Reshaping a nanobody against a DUF86 domain-containing protein

An aspartate sits among the hydrophobic side chains of a largely helical site on the target, a DUF86 domain-containing protein from Coriobacteriia. The binder facing it is a nanobody of 112 residues.

Target sequence: MKQVERDSRIITRMLEDIETLQERVAHFNLTAQSFADDRSFEGEIAFDATMNPLYRIVEDARHFSDEVTESMPEIPWHNIRGFRNIVAHGYWEIDRDAAWLIISDDIPVLAEALKSYRDERLEQ

Starting nanobody: EVQLVESGGGLVQAGGSLRLSCVASGIDISTHAYAWYRQPPGNERDWVATIFFIGTSYADSVKGRFTVSRDNAKNTLYLQMNSLEPEDTATYYCWDGKKDIWGQGTLVTVSS

The two are predicted to dock like this:
């Protein structure tokens, strides 16, 4: 019972962060090139504003139960959880091309899987 | 206009290997998550493998034997199948997870 409530809270927070991420990508008109290459003051603001919700999504993926991950075996949870470790090394520069592909390709599919889980398992 | 076309299926003896291809047209394979599914004769379609940019996932029944990959220059998704068993006999489909589009399938038959 408490685990289901905790998982529900984490999934809701992940979906809110995904929405924030996608809104910021649209707000800044980000492209693969500008995300990777625009190192101006304004470009770095947009990069940081976009990476912050991505970081939270990855961190939250580490905290929900095995029941959640086992119900979505098509999602590569091990790799998602490991990405947080790479990003968290601090001193090392983030691979912006890789981060962009995660944001543009992986995140939309993850969002749909999370929405389906929420709608079918948690809000009944 | 948007199409996924599988190829590389055929008859192979148990223990053998086969590589399936899925060529995408009208979409850029590098920008979407993709998956392989299979439908054994007379059965429902089962998930086999998924490829995200961040990583891959495999059904337990194929772990260690199958590898999914993509070649963005050729706009092609691959499924390398090793140590094939008669239970791997199925029609194999590729699936674009973002557009919800399926290929027509390629038949793999594994003889004992």

That aspartate is the target's D106, and the nanobody's CDR2 loop lies across it. Numbering is sequential along each chain, with no antibody scheme. Every swap is made in the binder, on the best design so far, called the incumbent. All structures and binding changes here come from computational prediction, and none is measured.

What do T to Y at position 31 and F to N at position 53 do to affinity? In CDR1, T31 grazes the target's D105; in CDR2, F53 rests against the target's A98, L101 and I102 and makes a backbone hydrogen bond to D106.

They raise predicted affinity greatly, and this variant becomes the incumbent. Both new residues lie against the target's L101, and N53 keeps the backbone bond to D106 while adding packing and a side-chain hydrogen bond there. An amide plausibly suits that carboxylate, with tyrosine supplying nonpolar cover, though the swaps are not tested separately.

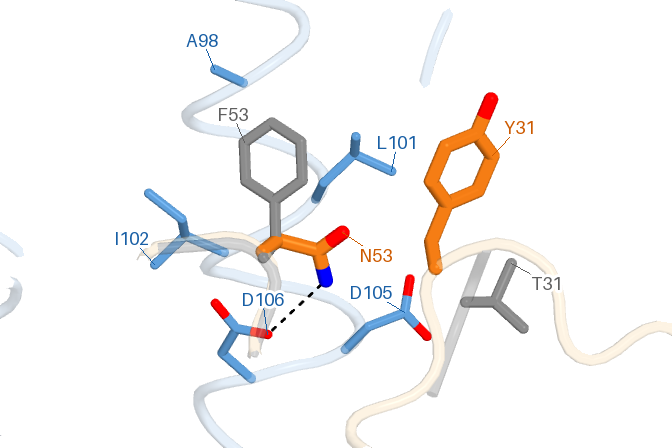
T to Y at position 31 and F to N at position 53, with old side chains gray, new ones orange, and target residues including L101 and D106 blue. In every panel, a dashed line is a polar contact in that particular model; the description keeps to bonds found in a majority of the models.

Would T to Q at position 50 and K to Y at position 98 make binding worse or better? T50 in CDR2 touches the target's E74 and hydrogen-bonds to its backbone. K98 in CDR3 bonds to the target's S104 backbone and forms a salt bridge with D105.

Much worse, in the prediction, with no reliable placement of the binder. Tyrosine cannot keep the salt bridge and glutamine may be too long for threonine's bond, so either could be responsible.

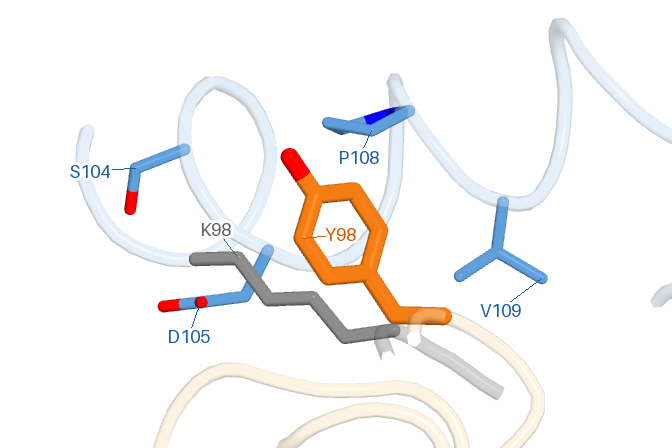
K to Y at position 98, overlaid on the earlier pose beside the target's S104 and D105.

Do Y to S at position 31 and H to N at position 32 give better affinity than the incumbent has? Y31 leans on the target's L101, while its CDR1 neighbour H32 only brushes D105.

No, predicted affinity is far poorer, and the binding geometry becomes uncertain. Losing the ring against the leucine is a likely cause, although the histidine could matter for loop shape.

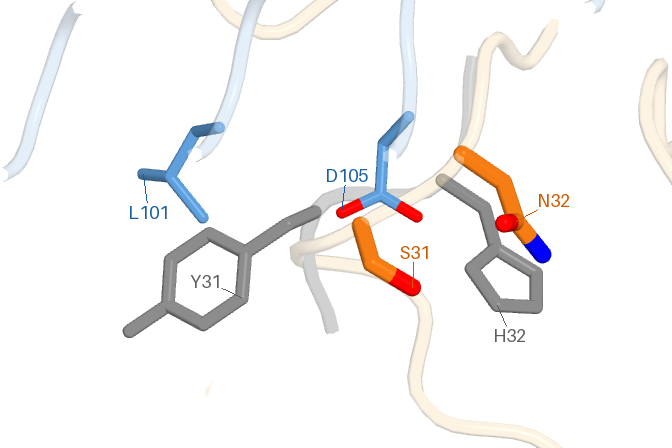
Y to S at position 31 and H to N at position 32, superimposed on the earlier pose near the target's L101 and D105.

Do F to K at position 52 and N to K at position 53 make the nanobody bind better? F52 in CDR2 covers the target's I75, P76, D106 and V109, and N53 touches L101 and bonds to D106.

No, it is predicted to bind far worse, without a dependable pose. Although the target has acidic residues here, lysines probably pay too much to bury their charges among its nonpolar groups.

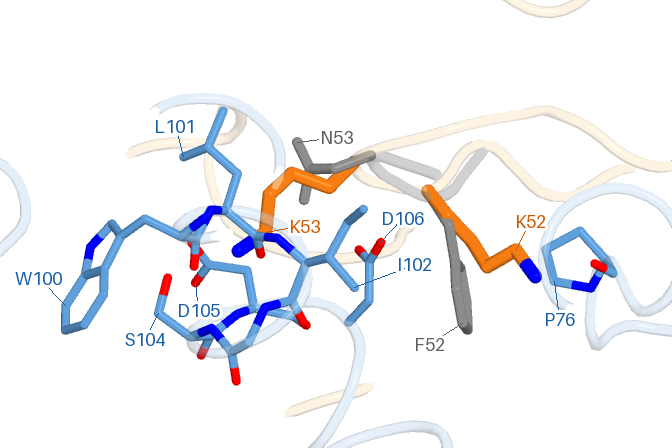
Lysine swaps at positions 52 and 53, placed on the earlier pose near the target's P76, L101 and D106.

What is the verdict on N to S at position 53 alone? The asparagine meets the target's L101 and holds D106 through both backbone and side chain.

Strongly unfavourable, with weaker predicted binding and no trustworthy contacts to read. This isolated swap shows that polarity alone is insufficient. Serine may be too short to reproduce the amide's bonding and packing.

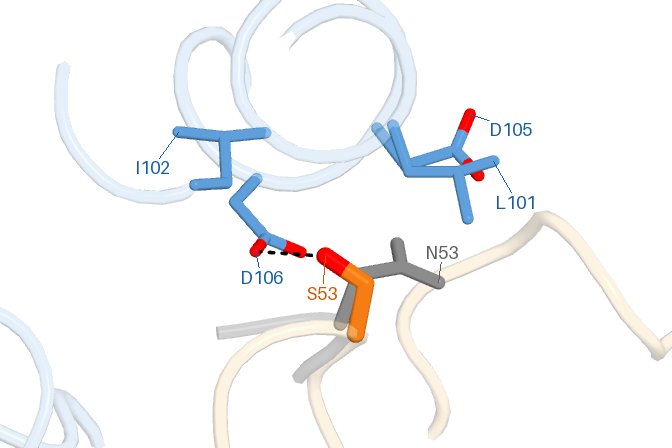
N to S at position 53, with the target's L101, I102, D105 and D106.

What do F to W at position 52 and S to N at position 57 do to affinity? F52 sits against the target's I75, P76, D106 and V109. S57, also in CDR2, touches the target's P76 and hydrogen-bonds to the P73 backbone.

They raise modelled affinity, and both are carried forward. W52 keeps the phenylalanine's contacts and also reaches the target's L110, while N57 does what serine did. The larger ring probably fills the hydrophobic patch better, but the gain belongs to the pair.

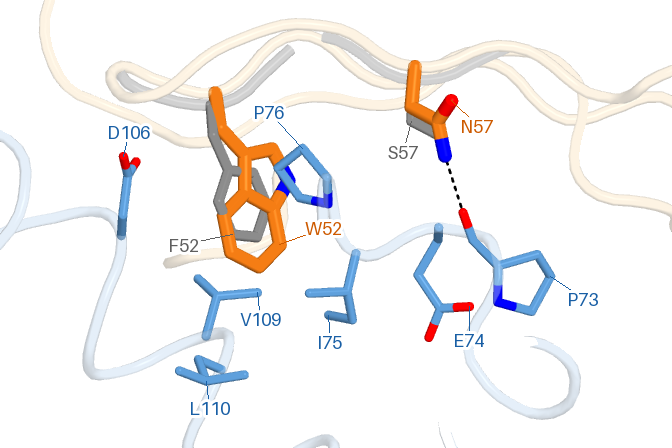
F to W at position 52 and S to N at position 57, with the target's P73, P76, V109 and L110.

Would Y to N at position 31 and N to F at position 53 make binding worse or better? Both current residues touch the target's L101, and N53 also bonds to D106.

Far worse, as computed, leaving the pose unresolved. Phenylalanine is accommodated at position 53 in the starting design, so lost interactions from the tyrosine and the amide seem a likelier explanation than a simple lack of room.

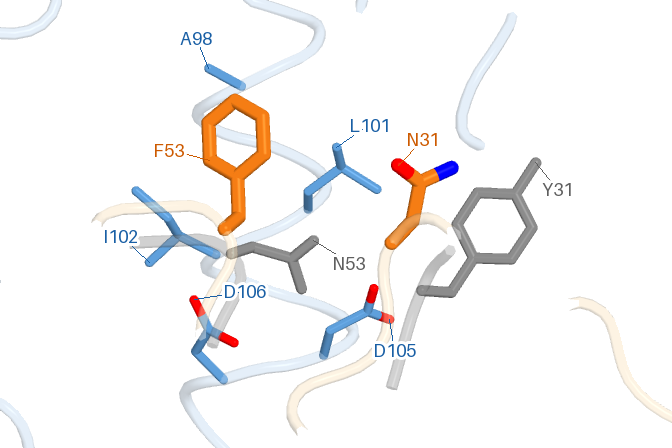
Y to N at position 31 and N to F at position 53, near the target's A98, L101 and D106.

Do A to M at position 33 and N to F at position 53 improve on the incumbent's affinity? A33 in CDR1 lies against the target's V109, and N53 engages L101 and D106.

No, expected affinity is much poorer, and no convincing complex emerges. Keeping Y31 is not enough to protect this variant. Phenylalanine cannot make the amide's bond, and methionine may crowd a space suited to alanine.

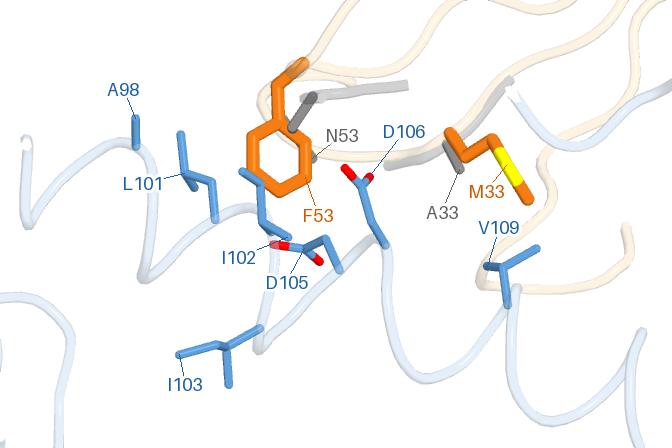
A to M at position 33 and N to F at position 53, overlaid on the earlier pose by the target's L101, D106 and V109.

Do T to E at position 50 and N to M at position 53 make the nanobody bind better? T50 contacts the target's E74 and P76 and bonds to the E74 backbone; N53 touches L101 and bonds to D106.

No, modelled binding falls sharply, and the binder's placement is uncertain. Glutamate may be repelled by the target's E74, while methionine's side chain offers D106 no hydrogen-bond donor.

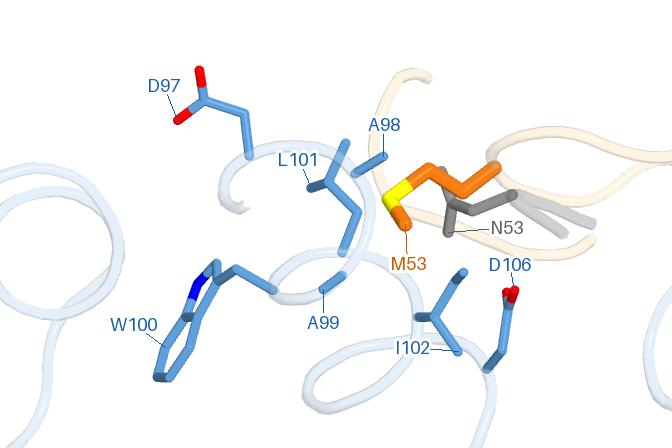
N to M at position 53, set on the earlier pose near the target's A98, L101, I102 and D106.

What is the verdict on Y to M at position 34? This CDR1 tyrosine has no consistent contact with the target.

Favourable: predicted binding improves, and M34 joins the incumbent. Methionine makes no lasting target contact either, so the contacts do not explain the gain. An indirect effect on the nanobody's own packing is possible.

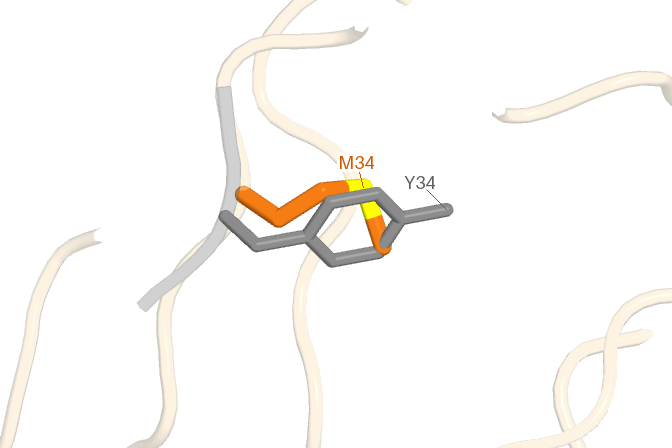
Y to M at position 34, with no target residue near enough to draw.

What does I to F at position 54 do to affinity? I54 in CDR2 nestles among the target's N79, I80, F83 and I102, with a backbone hydrogen bond to D106.

Nothing meaningful; predicted affinity holds steady, and the incumbent keeps I54. F54 retains those contacts and adds packing against D106. Elsewhere, the binder's T50 gains packing with the target's E74 and P76, and N53 with I102, but N57 loses its bond to P73. The site appears to accept a larger hydrophobic group without rewarding it.

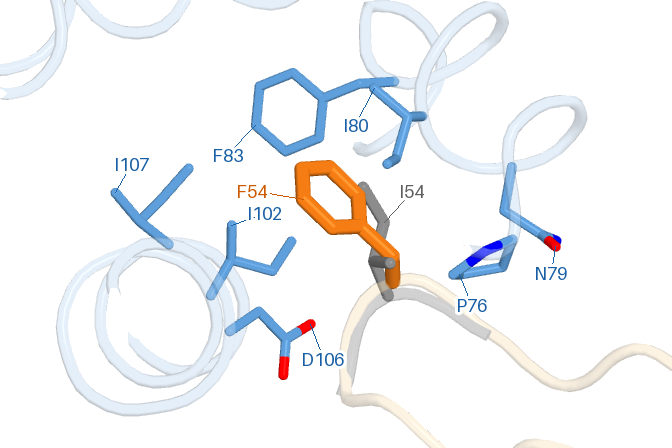
I to F at position 54, among the target's N79, I80, F83, I102 and D106.

Would I to V at position 54 and T to R at position 56 make binding worse or better? I54 occupies the patch around the target's I80 and F83, while T56 in CDR2 only skims P76 and N79.

Worse, according to the prediction. V54 keeps isoleucine's partners, R56 just brushes the target's N79, and the binder's K98 loses its packing against D105. Valine may fill the patch less snugly, though arginine could share the blame.

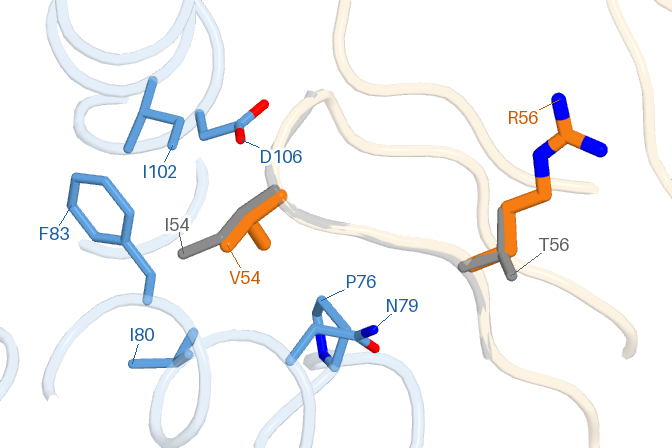
I to V at position 54 and T to R at position 56, with the target's P76, N79, I80 and F83.

Does I to P at position 54 give better affinity than the incumbent has? Isoleucine contacts the target's N79, I80, F83 and I102, and its backbone bonds to D106.

No, computed affinity is far poorer, with no reliable pose. Proline lacks the backbone NH that isoleucine, phenylalanine and valine can all offer the aspartate. That loss, or a distorted loop, probably explains the drop.

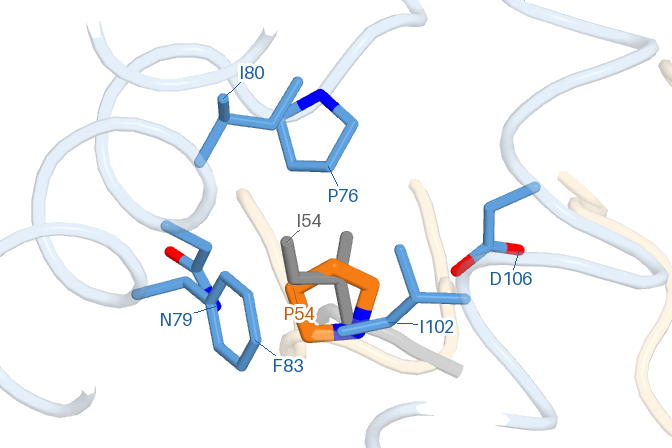
I to P at position 54, beside the target's I80, F83, I102 and D106.

Do W to A at position 52 and N to F at position 53 make the nanobody bind better? W52 spans the target's I75, P76, D106, V109 and L110, and N53 meets L101 and bonds to D106.

No, it is expected to bind much worse, and its contacts cannot be assigned. The pair removes both a broad ring and a hydrogen-bonding amide, which likely undermines the centre of the interface.

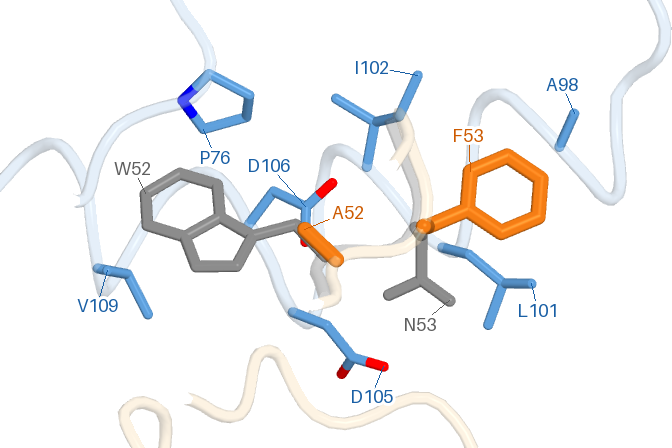
W to A at position 52 and N to F at position 53, with the target's P76, L101, D106 and V109.

What is the verdict on W to M at position 52 and N to D at position 53? W52 covers the target's patch from I75 to L110, while N53 touches L101 and donates hydrogen bonds to D106.

Unfavourable, with far weaker predicted binding and an unsettled pose. Aspartate resembles asparagine in shape but would put a negative charge beside D106. Methionine, though hydrophobic, may also be a poor substitute for a flat ring.

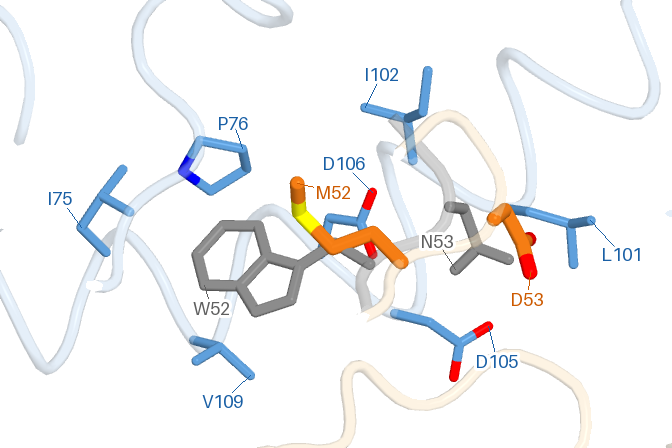
W to M at position 52 and N to D at position 53, superimposed on the earlier pose near the target's I75, P76 and D106.

What do I to V at position 54 and G to Y at position 55 do to affinity? I54 rests among the target's N79, I80, F83 and I102, and G55 in CDR2 lightly touches P76 and N79.

They lower predicted affinity greatly, and no credible pose remains. Valine keeps its contacts when paired with R56, so suspicion falls on the tyrosine, which may crowd the target or disturb a turn that needs glycine.

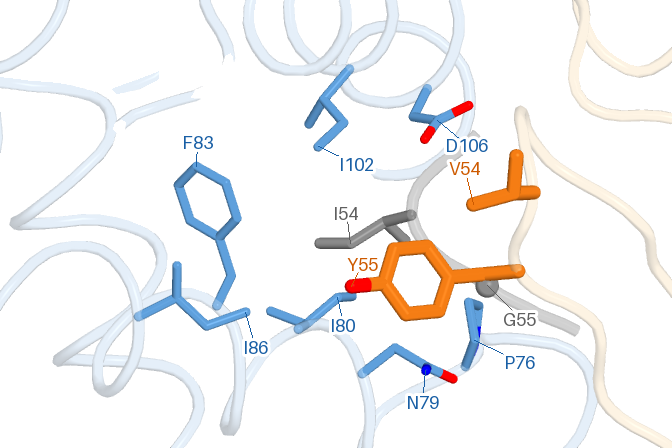
I to V at position 54 and G to Y at position 55, overlaid on the earlier pose by the target's P76, N79 and F83.

The best design overall carries Y31, M34, W52, N53 and N57. It is predicted to bind far better than the start, with a confidently modelled interface.

Final sequence: EVQLVESGGGLVQAGGSLRLSCVASGIDISYHAMAWYRQPPGNERDWVATIWNIGTNYADSVKGRFTVSRDNAKNTLYLQMNSLEPEDTATYYCWDGKKDIWGQGTLVTVSS

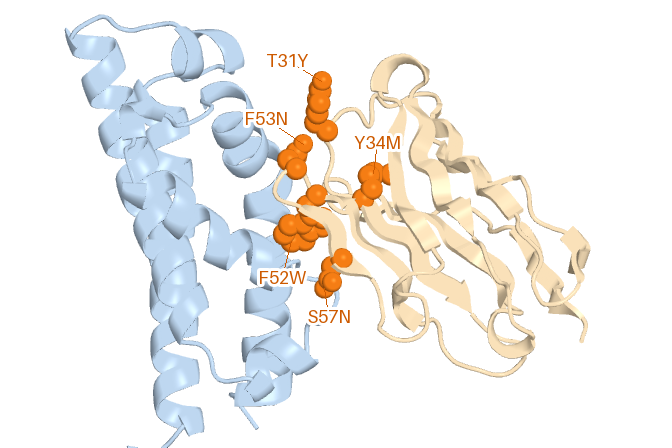
The whole final complex, with the target pale blue, the binder pale orange and the side chains that differ from the start as orange spheres.

The predictions favour a binder whose CDR2 satisfies the target's D106 and covers the nonpolar surface around it. That means a large aromatic at position 52, asparagine at 53, and isoleucine or phenylalanine at 54, with the backbone at 53 and 54 free to bond to the aspartate.

Around this core, the favoured binder sets Y31 against the target's L101, A33 and W95 against V109, and K98 against the acidic D105. Its W47, T50 and N57 hold the target's P73 and E74 loop through packing and hydrogen bonds to the backbone. Methionine at position 34 helps for reasons the contacts do not show.

The clearest things to avoid, by these predictions, are serine at position 53 and proline at 54. Paired swaps also argue, less specifically, against charges at 50, 52 or 53, added bulk at 33 or 55, and giving up the rings at 31 and 52 or the lysine at 98.